# Minibinder against a Ratteibacteria polymerase beta nucleotidyltransferase domain

The starting design was a helical minibinder of 75 residues, set with its third and fourth helices against a polymerase beta nucleotidyltransferase domain-containing protein from Candidatus Ratteibacteria. All structures and binding effects here were predicted from computer models, not measured.

Target sequence: MKEKERELLEELKIAFAKERDIIALYLFGSATTNLFSTHSDIDLAILLEEPFNYRRTLLLSAQASLILKKDNIDLLALNTTPLFLTYRILREGKLLFCQDEEILSNFVESILQQYFDFKPDLESYYQDFQYSFKKAYGNR

Starting binder: MDILEEVLEEFDEEQLEEYEELMEEIEEDGEDPEEVKEILKKEVEKLSEKFGLSLKLVAIMLRKMLRRMKKRKNQ

On helix 3, the binder's F51 lay against target L112, F116 and F118, with a backbone hydrogen bond to Y87. On helix 4, L57 and M61 met target V108, while R63, K64, R67 and R68 formed salt bridges among target E101, E102 and E109. Each round mutated the incumbent, the best design so far, and was compared with it.

## Round 1: F51K/K64H

F51K/K64H was predicted to be strongly unfavorable for binding. K51 kept none of the phenylalanine's contacts, and H64 gave up the salt bridges to target E102 and E109. The binder adopted a different pose, with H64 hydrogen-bonding to target S61, S65 and D71. Losing a hydrophobic anchor and a charged one together probably undid the original fit.

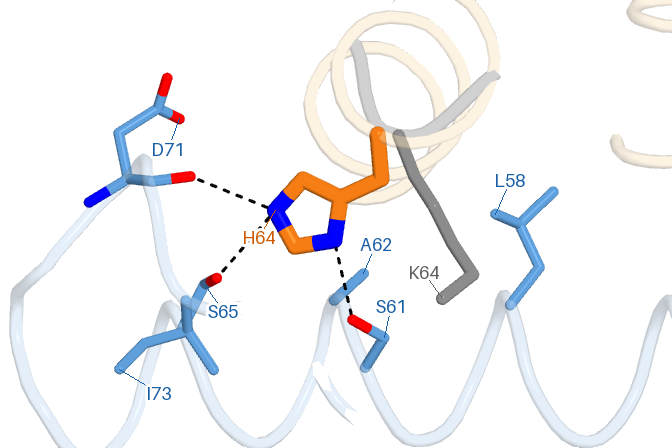
K64H near target S61, S65 and D71, with the old binder laid onto the new pose (old side chain gray, new orange, target blue). Only one of the repeated predictions is pictured each time, with dashes for its possible hydrogen bonds; the text follows the consensus of the predictions, so the two can differ.

## Round 2: K56E/R72Y

With K56E/R72Y built in, the target was expected to find the binder a looser partner. E56 still touched target L95 but lost the hydrogen bond to its backbone, which a carboxylate cannot donate. Position 72 stayed marginal, grazing target Y137 and R140 instead of Q130. The pose shifted, and F51 left target F118.

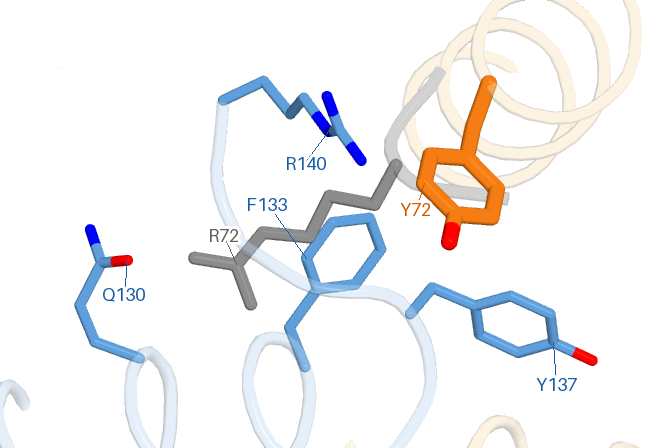
R72Y with target Q130, Y137 and R140.

## Round 3: D29Q/M61L

The computed verdict on D29Q/M61L was an equivalent binder, so the incumbent stayed. Position 29 had no stable contact either way. L61 kept target S105 and V108 but lost E109, while the binder's M65 picked up target L122. Leucine seemed an adequate substitute for methionine here.

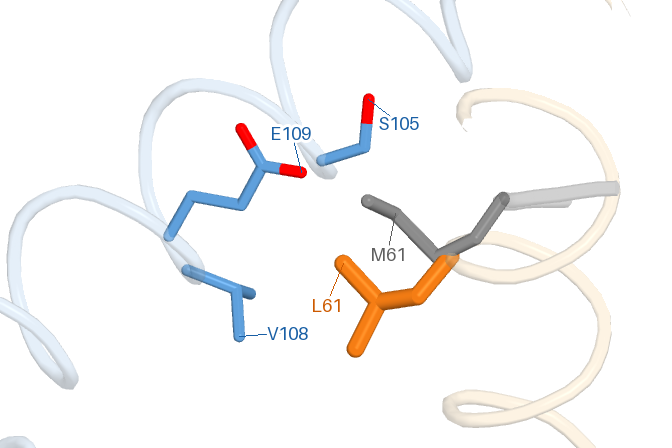
M61L with target S105, V108 and E109.

## Round 4: I26H/E31K

I26H/E31K severely impaired predicted binding. Neither original residue had held the target steadily, and the variant could not be placed with confidence. The contacts did not explain the result, though a disturbance of the binder's own fold was possible.

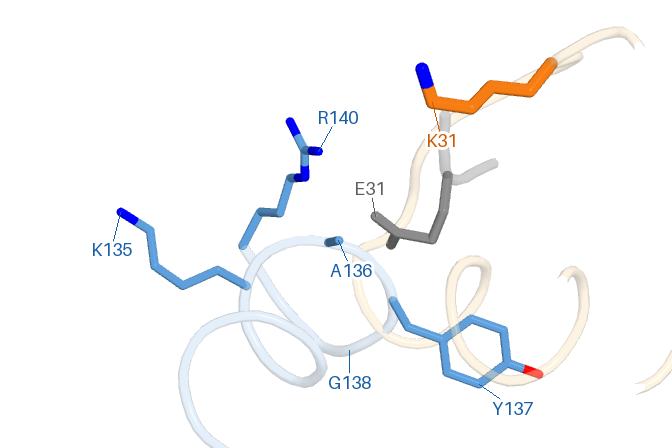
E31K near target K135, Y137 and R140, with the variant laid onto the earlier design's pose.

## Round 5: E31Q/F51L

The E31Q/F51L form was modelled to grip about as tightly as the incumbent, and was not kept. Position 31 remained off the interface. L51 preserved the backbone bond to target Y87 and the packing with L112 and F116, but missed F118, and the binder's L57 lost target L104. A smaller hydrophobic side chain apparently covered enough of the patch.

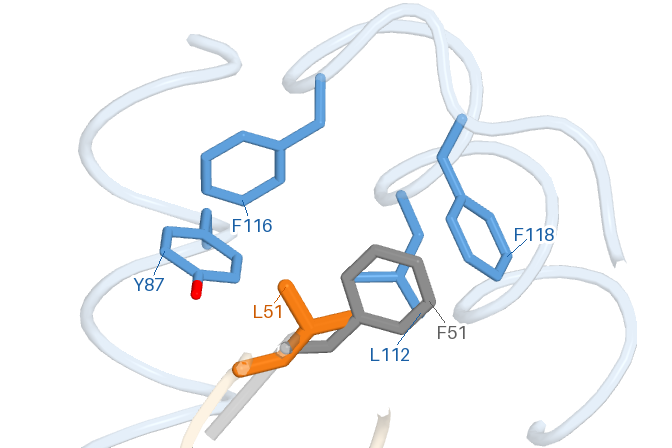
F51L with target Y87, L112, F116 and F118.

## Round 6: L40M/M65R

By the model's reckoning, L40M/M65R was a stronger binder, and it became the incumbent. M40 reached target L122, where leucine had made no lasting contact. M65 had only brushed target Y125, whereas R65 formed salt bridges with E109 and E123 and lay along P120 and L122. Arginine plausibly suited this spot because its long stem can cover nonpolar surface while its tip reaches acids.

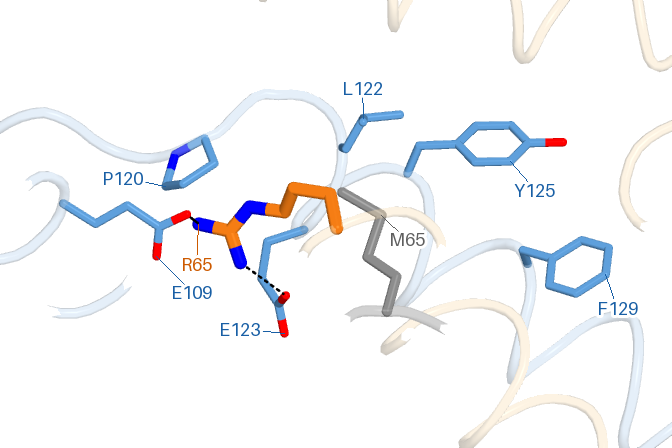
M65R with target E109, P120, L122 and E123.

## Round 7: K46V/R72I

K46V/R72I was computed to be unfavorable for binding. In the incumbent, K46 rested on target F118 and paired with D121, while R72 paired with E123 and contacted Y126. Neither replacement held on to the target. Short, uncharged side chains probably could not serve this acidic edge, though the cost could not be divided between them.

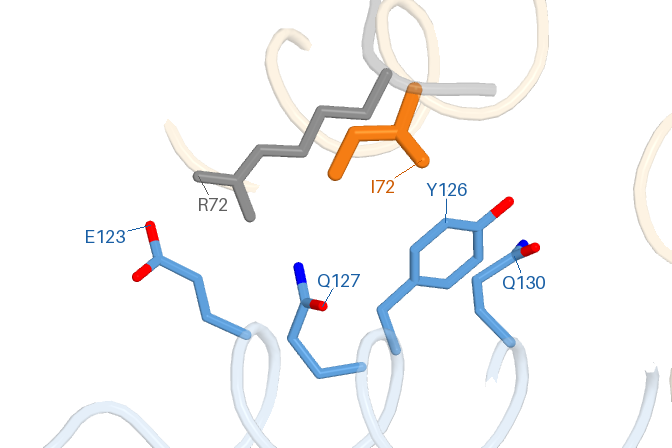
R72I with target E123 and Y126.

## Round 8: M40L/R72L

Introducing M40L/R72L gave the target a looser predicted partner. L40 touched target L122 as methionine had. L72 kept target Y126 and made a backbone hydrogen bond to Q130, but could not replace the salt bridge to E123. That loss may have contributed, and the binder's K64 also stopped packing against target E102.

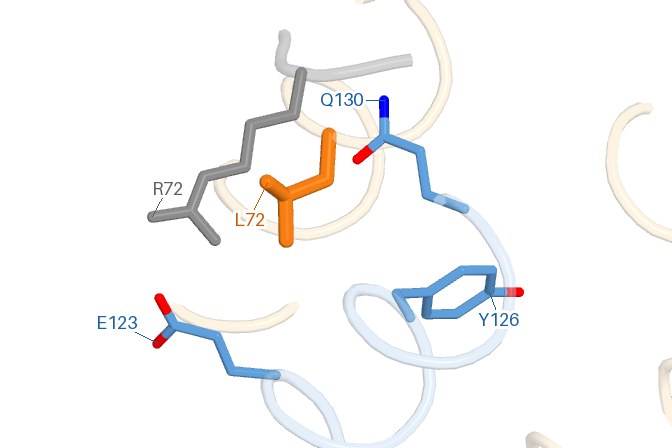
R72L with target E123, Y126 and Q130.

## Round 9: G52Q/K64N

The computed verdict on G52Q/K64N was an improved binder, which took over as incumbent. In the loop between helices 3 and 4, Q52 lay against target R91, which glycine had scarcely reached. N64 stayed against target E102 and S105 but gave up the hydrogen bond to N106 and the salt bridge to E109. With R65 next door already pairing with that glutamate, the lysine may have been redundant.

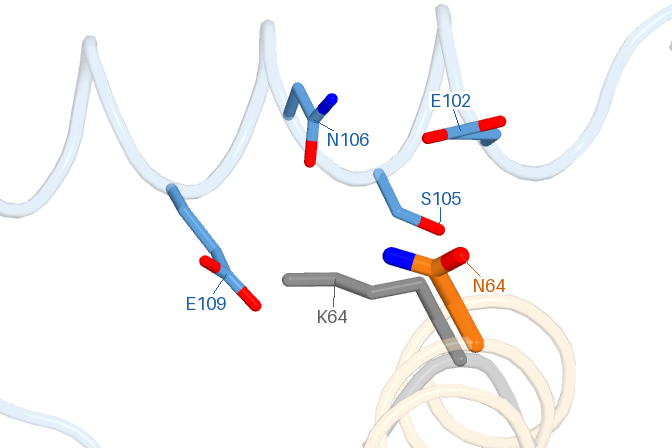
K64N with target E102, S105, N106 and E109.

## Round 10: F51I/M61W

F51I/M61W sharply reduced predicted binding. No reliable placement emerged, so the new contacts could not be read. Isoleucine may have fitted the aromatic patch around target F116 poorly, or tryptophan may have been too bulky for the space M61 occupied beside target S105 and V108.

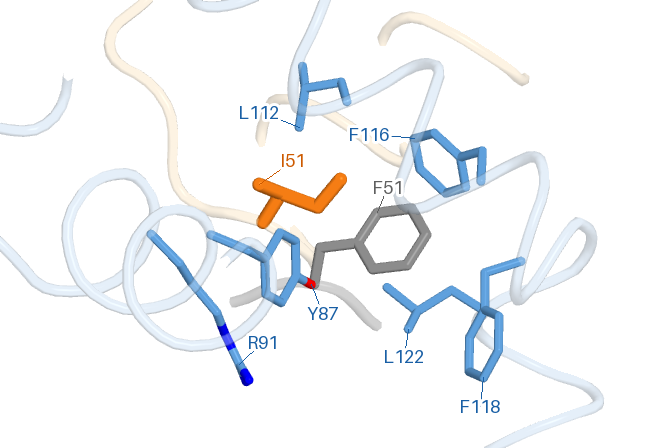
F51I with target Y87, L112, F116 and F118.

## Round 11: M40L/R72A

The M40L/R72A form was expected to grip about as tightly as the incumbent, which stayed. L40 lost target L122, A72 lost E123 and Y126, and the binder's I39 and E43 also shed contacts. The R72 salt bridge therefore looked dispensable in this background, making it an incomplete explanation for round 8.

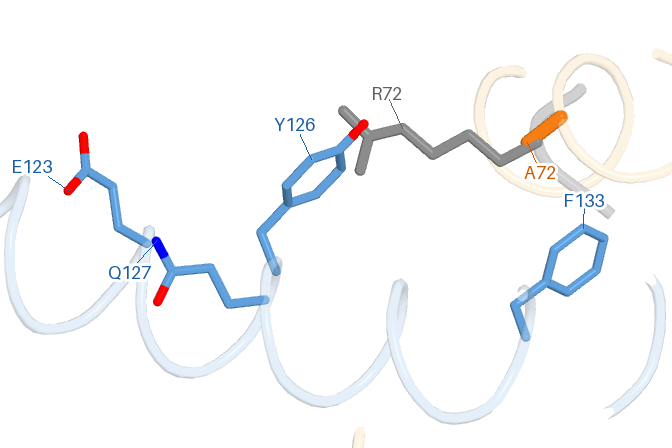
R72A with target E123 and Y126.

## Round 12: E43Q/F51K

In the model, E43Q/F51K was a far weaker binder than the incumbent. E43 had touched target P120 and hydrogen-bonded to the backbone of D121 and L122, despite lying near the like charge of D121. Q43 did none of this, and the pose shifted. K51 kept the phenylalanine's partners, but placing a charge among hydrophobic residues was probably costly.

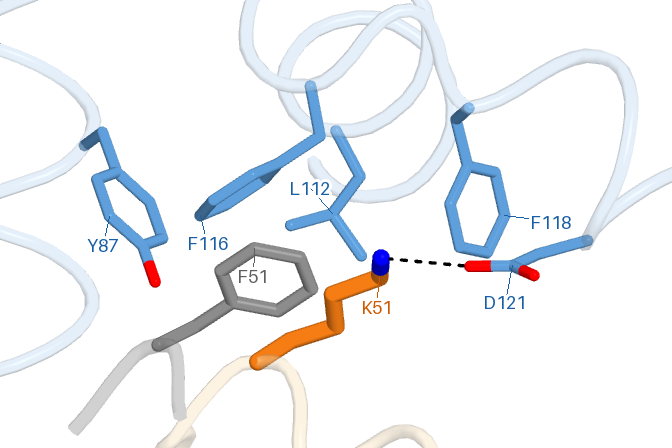
F51K with target Y87, L112, F116 and F118.

## Round 13: E35L/L53F

E35L/L53F was predicted to be neutral for binding and was not adopted. L35 met target Y125 as glutamate had. L53 had touched only target L90, while F53 also reached Y87, R91, V108 and L112. Losses elsewhere may have offset this: the binder's L47, L57 and R65 parted from target F118, V108 and E123, respectively.

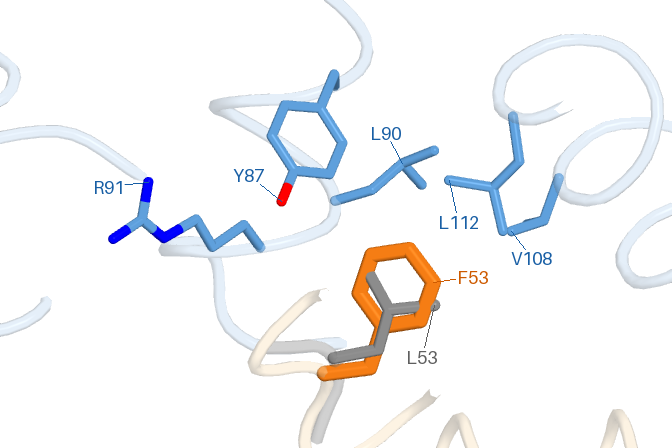
L53F with target Y87, L90, R91, V108 and L112.

## Round 14: L53E/N64S

Given L53E/N64S, the target was expected to find the binder a much looser partner. E53 left target L90 and only skimmed R91 and E92, and F51 lost its backbone bond to target Y87. S64 traded packing against target E102 and S105 for a hydrogen bond to S105. A carboxylate at a hydrophobic loop position seemed the likelier problem, but neither mutation was tested alone.

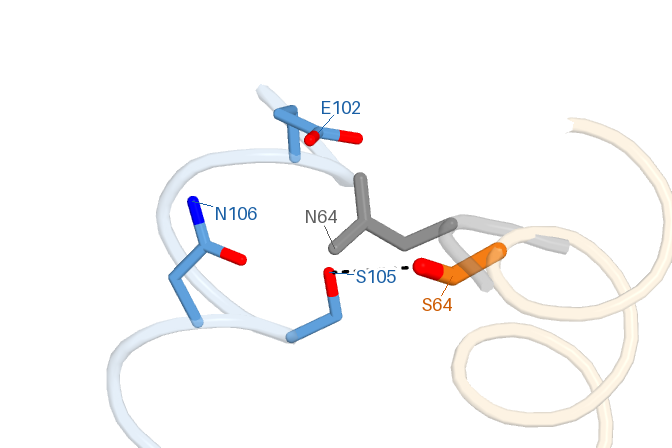
N64S with target E102, S105 and N106.

## Round 15: M40L/Q52G

The modelled verdict on M40L/Q52G was an equivalent binder, leaving the incumbent in place. These reversions removed the contact with target L122 at position 40 and most of that with R91 at position 52. Since the variant differed from the start only by M65R and K64N, those mutations appeared to carry most of the gain.

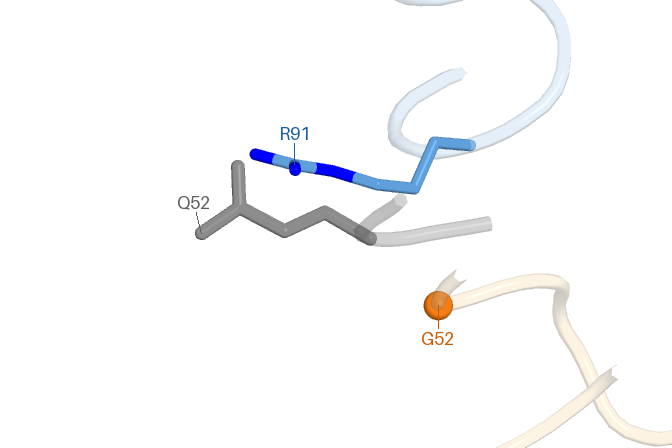
Q52G with target R91.

## Round 16: F51Y/N64K

F51Y/N64K impaired predicted binding. Y51 kept target Y87, L112 and F116 but lost F118. K64 regained target N106 and E109, while R65 lost its salt bridge to target E123 and E43 its bond to the L122 backbone. The added hydroxyl or crowding of positive charges could have been responsible.

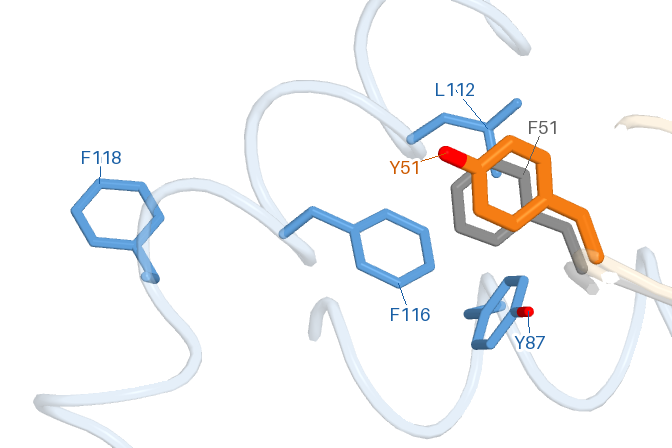
F51Y with target Y87, L112, F116 and F118.

## Final design: L40M/G52Q/K64N/M65R

The round 9 incumbent was the best overall, with a confidently modelled interface and far better predicted binding than the start.

Final binder: MDILEEVLEEFDEEQLEEYEELMEEIEEDGEDPEEVKEIMKKEVEKLSEKFQLSLKLVAIMLRNRLRRMKKRKNQ

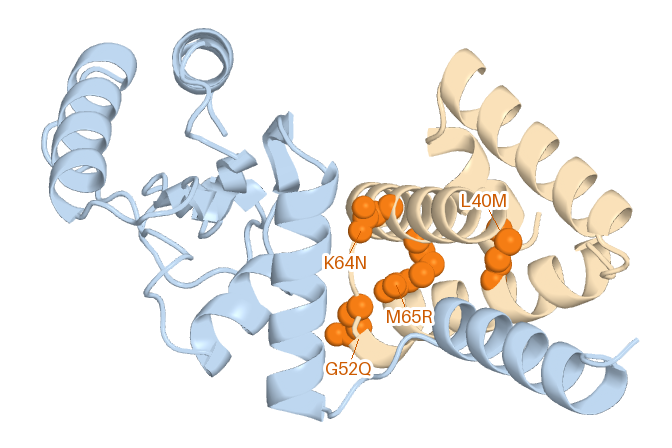
The final complex, with the target pale blue, the binder pale orange and side chains that differ from the start as orange spheres.

## What the target wants

The predictions favored a hydrophobic core. Binder position 51 suited phenylalanine or leucine against target L112 and F116, position 53 leucine or phenylalanine against L90, and position 61 methionine or leucine against V108, alongside the binder's L57.

Around that core, they favored positive charges facing the target's acids, notably R65 reaching target E109 and E123, with neutral N64 beside it. The best design also retained R63, R67 and R68 on helix 4, K46 opposite target D121, and the hydrogen bonds from E43 and K56 to the target backbone. Positions 40 and 52 were tolerant, and position 72 accepted alanine, although variants with bulkier uncharged residues there fared worse.

The predictions argued most against charge at positions 51 and 53, and suggested caution with isoleucine or tyrosine at 51, tryptophan at 61, and the I26H/E31K pair outside the core. All mutations came in pairs, so these single-position preferences remained inferences.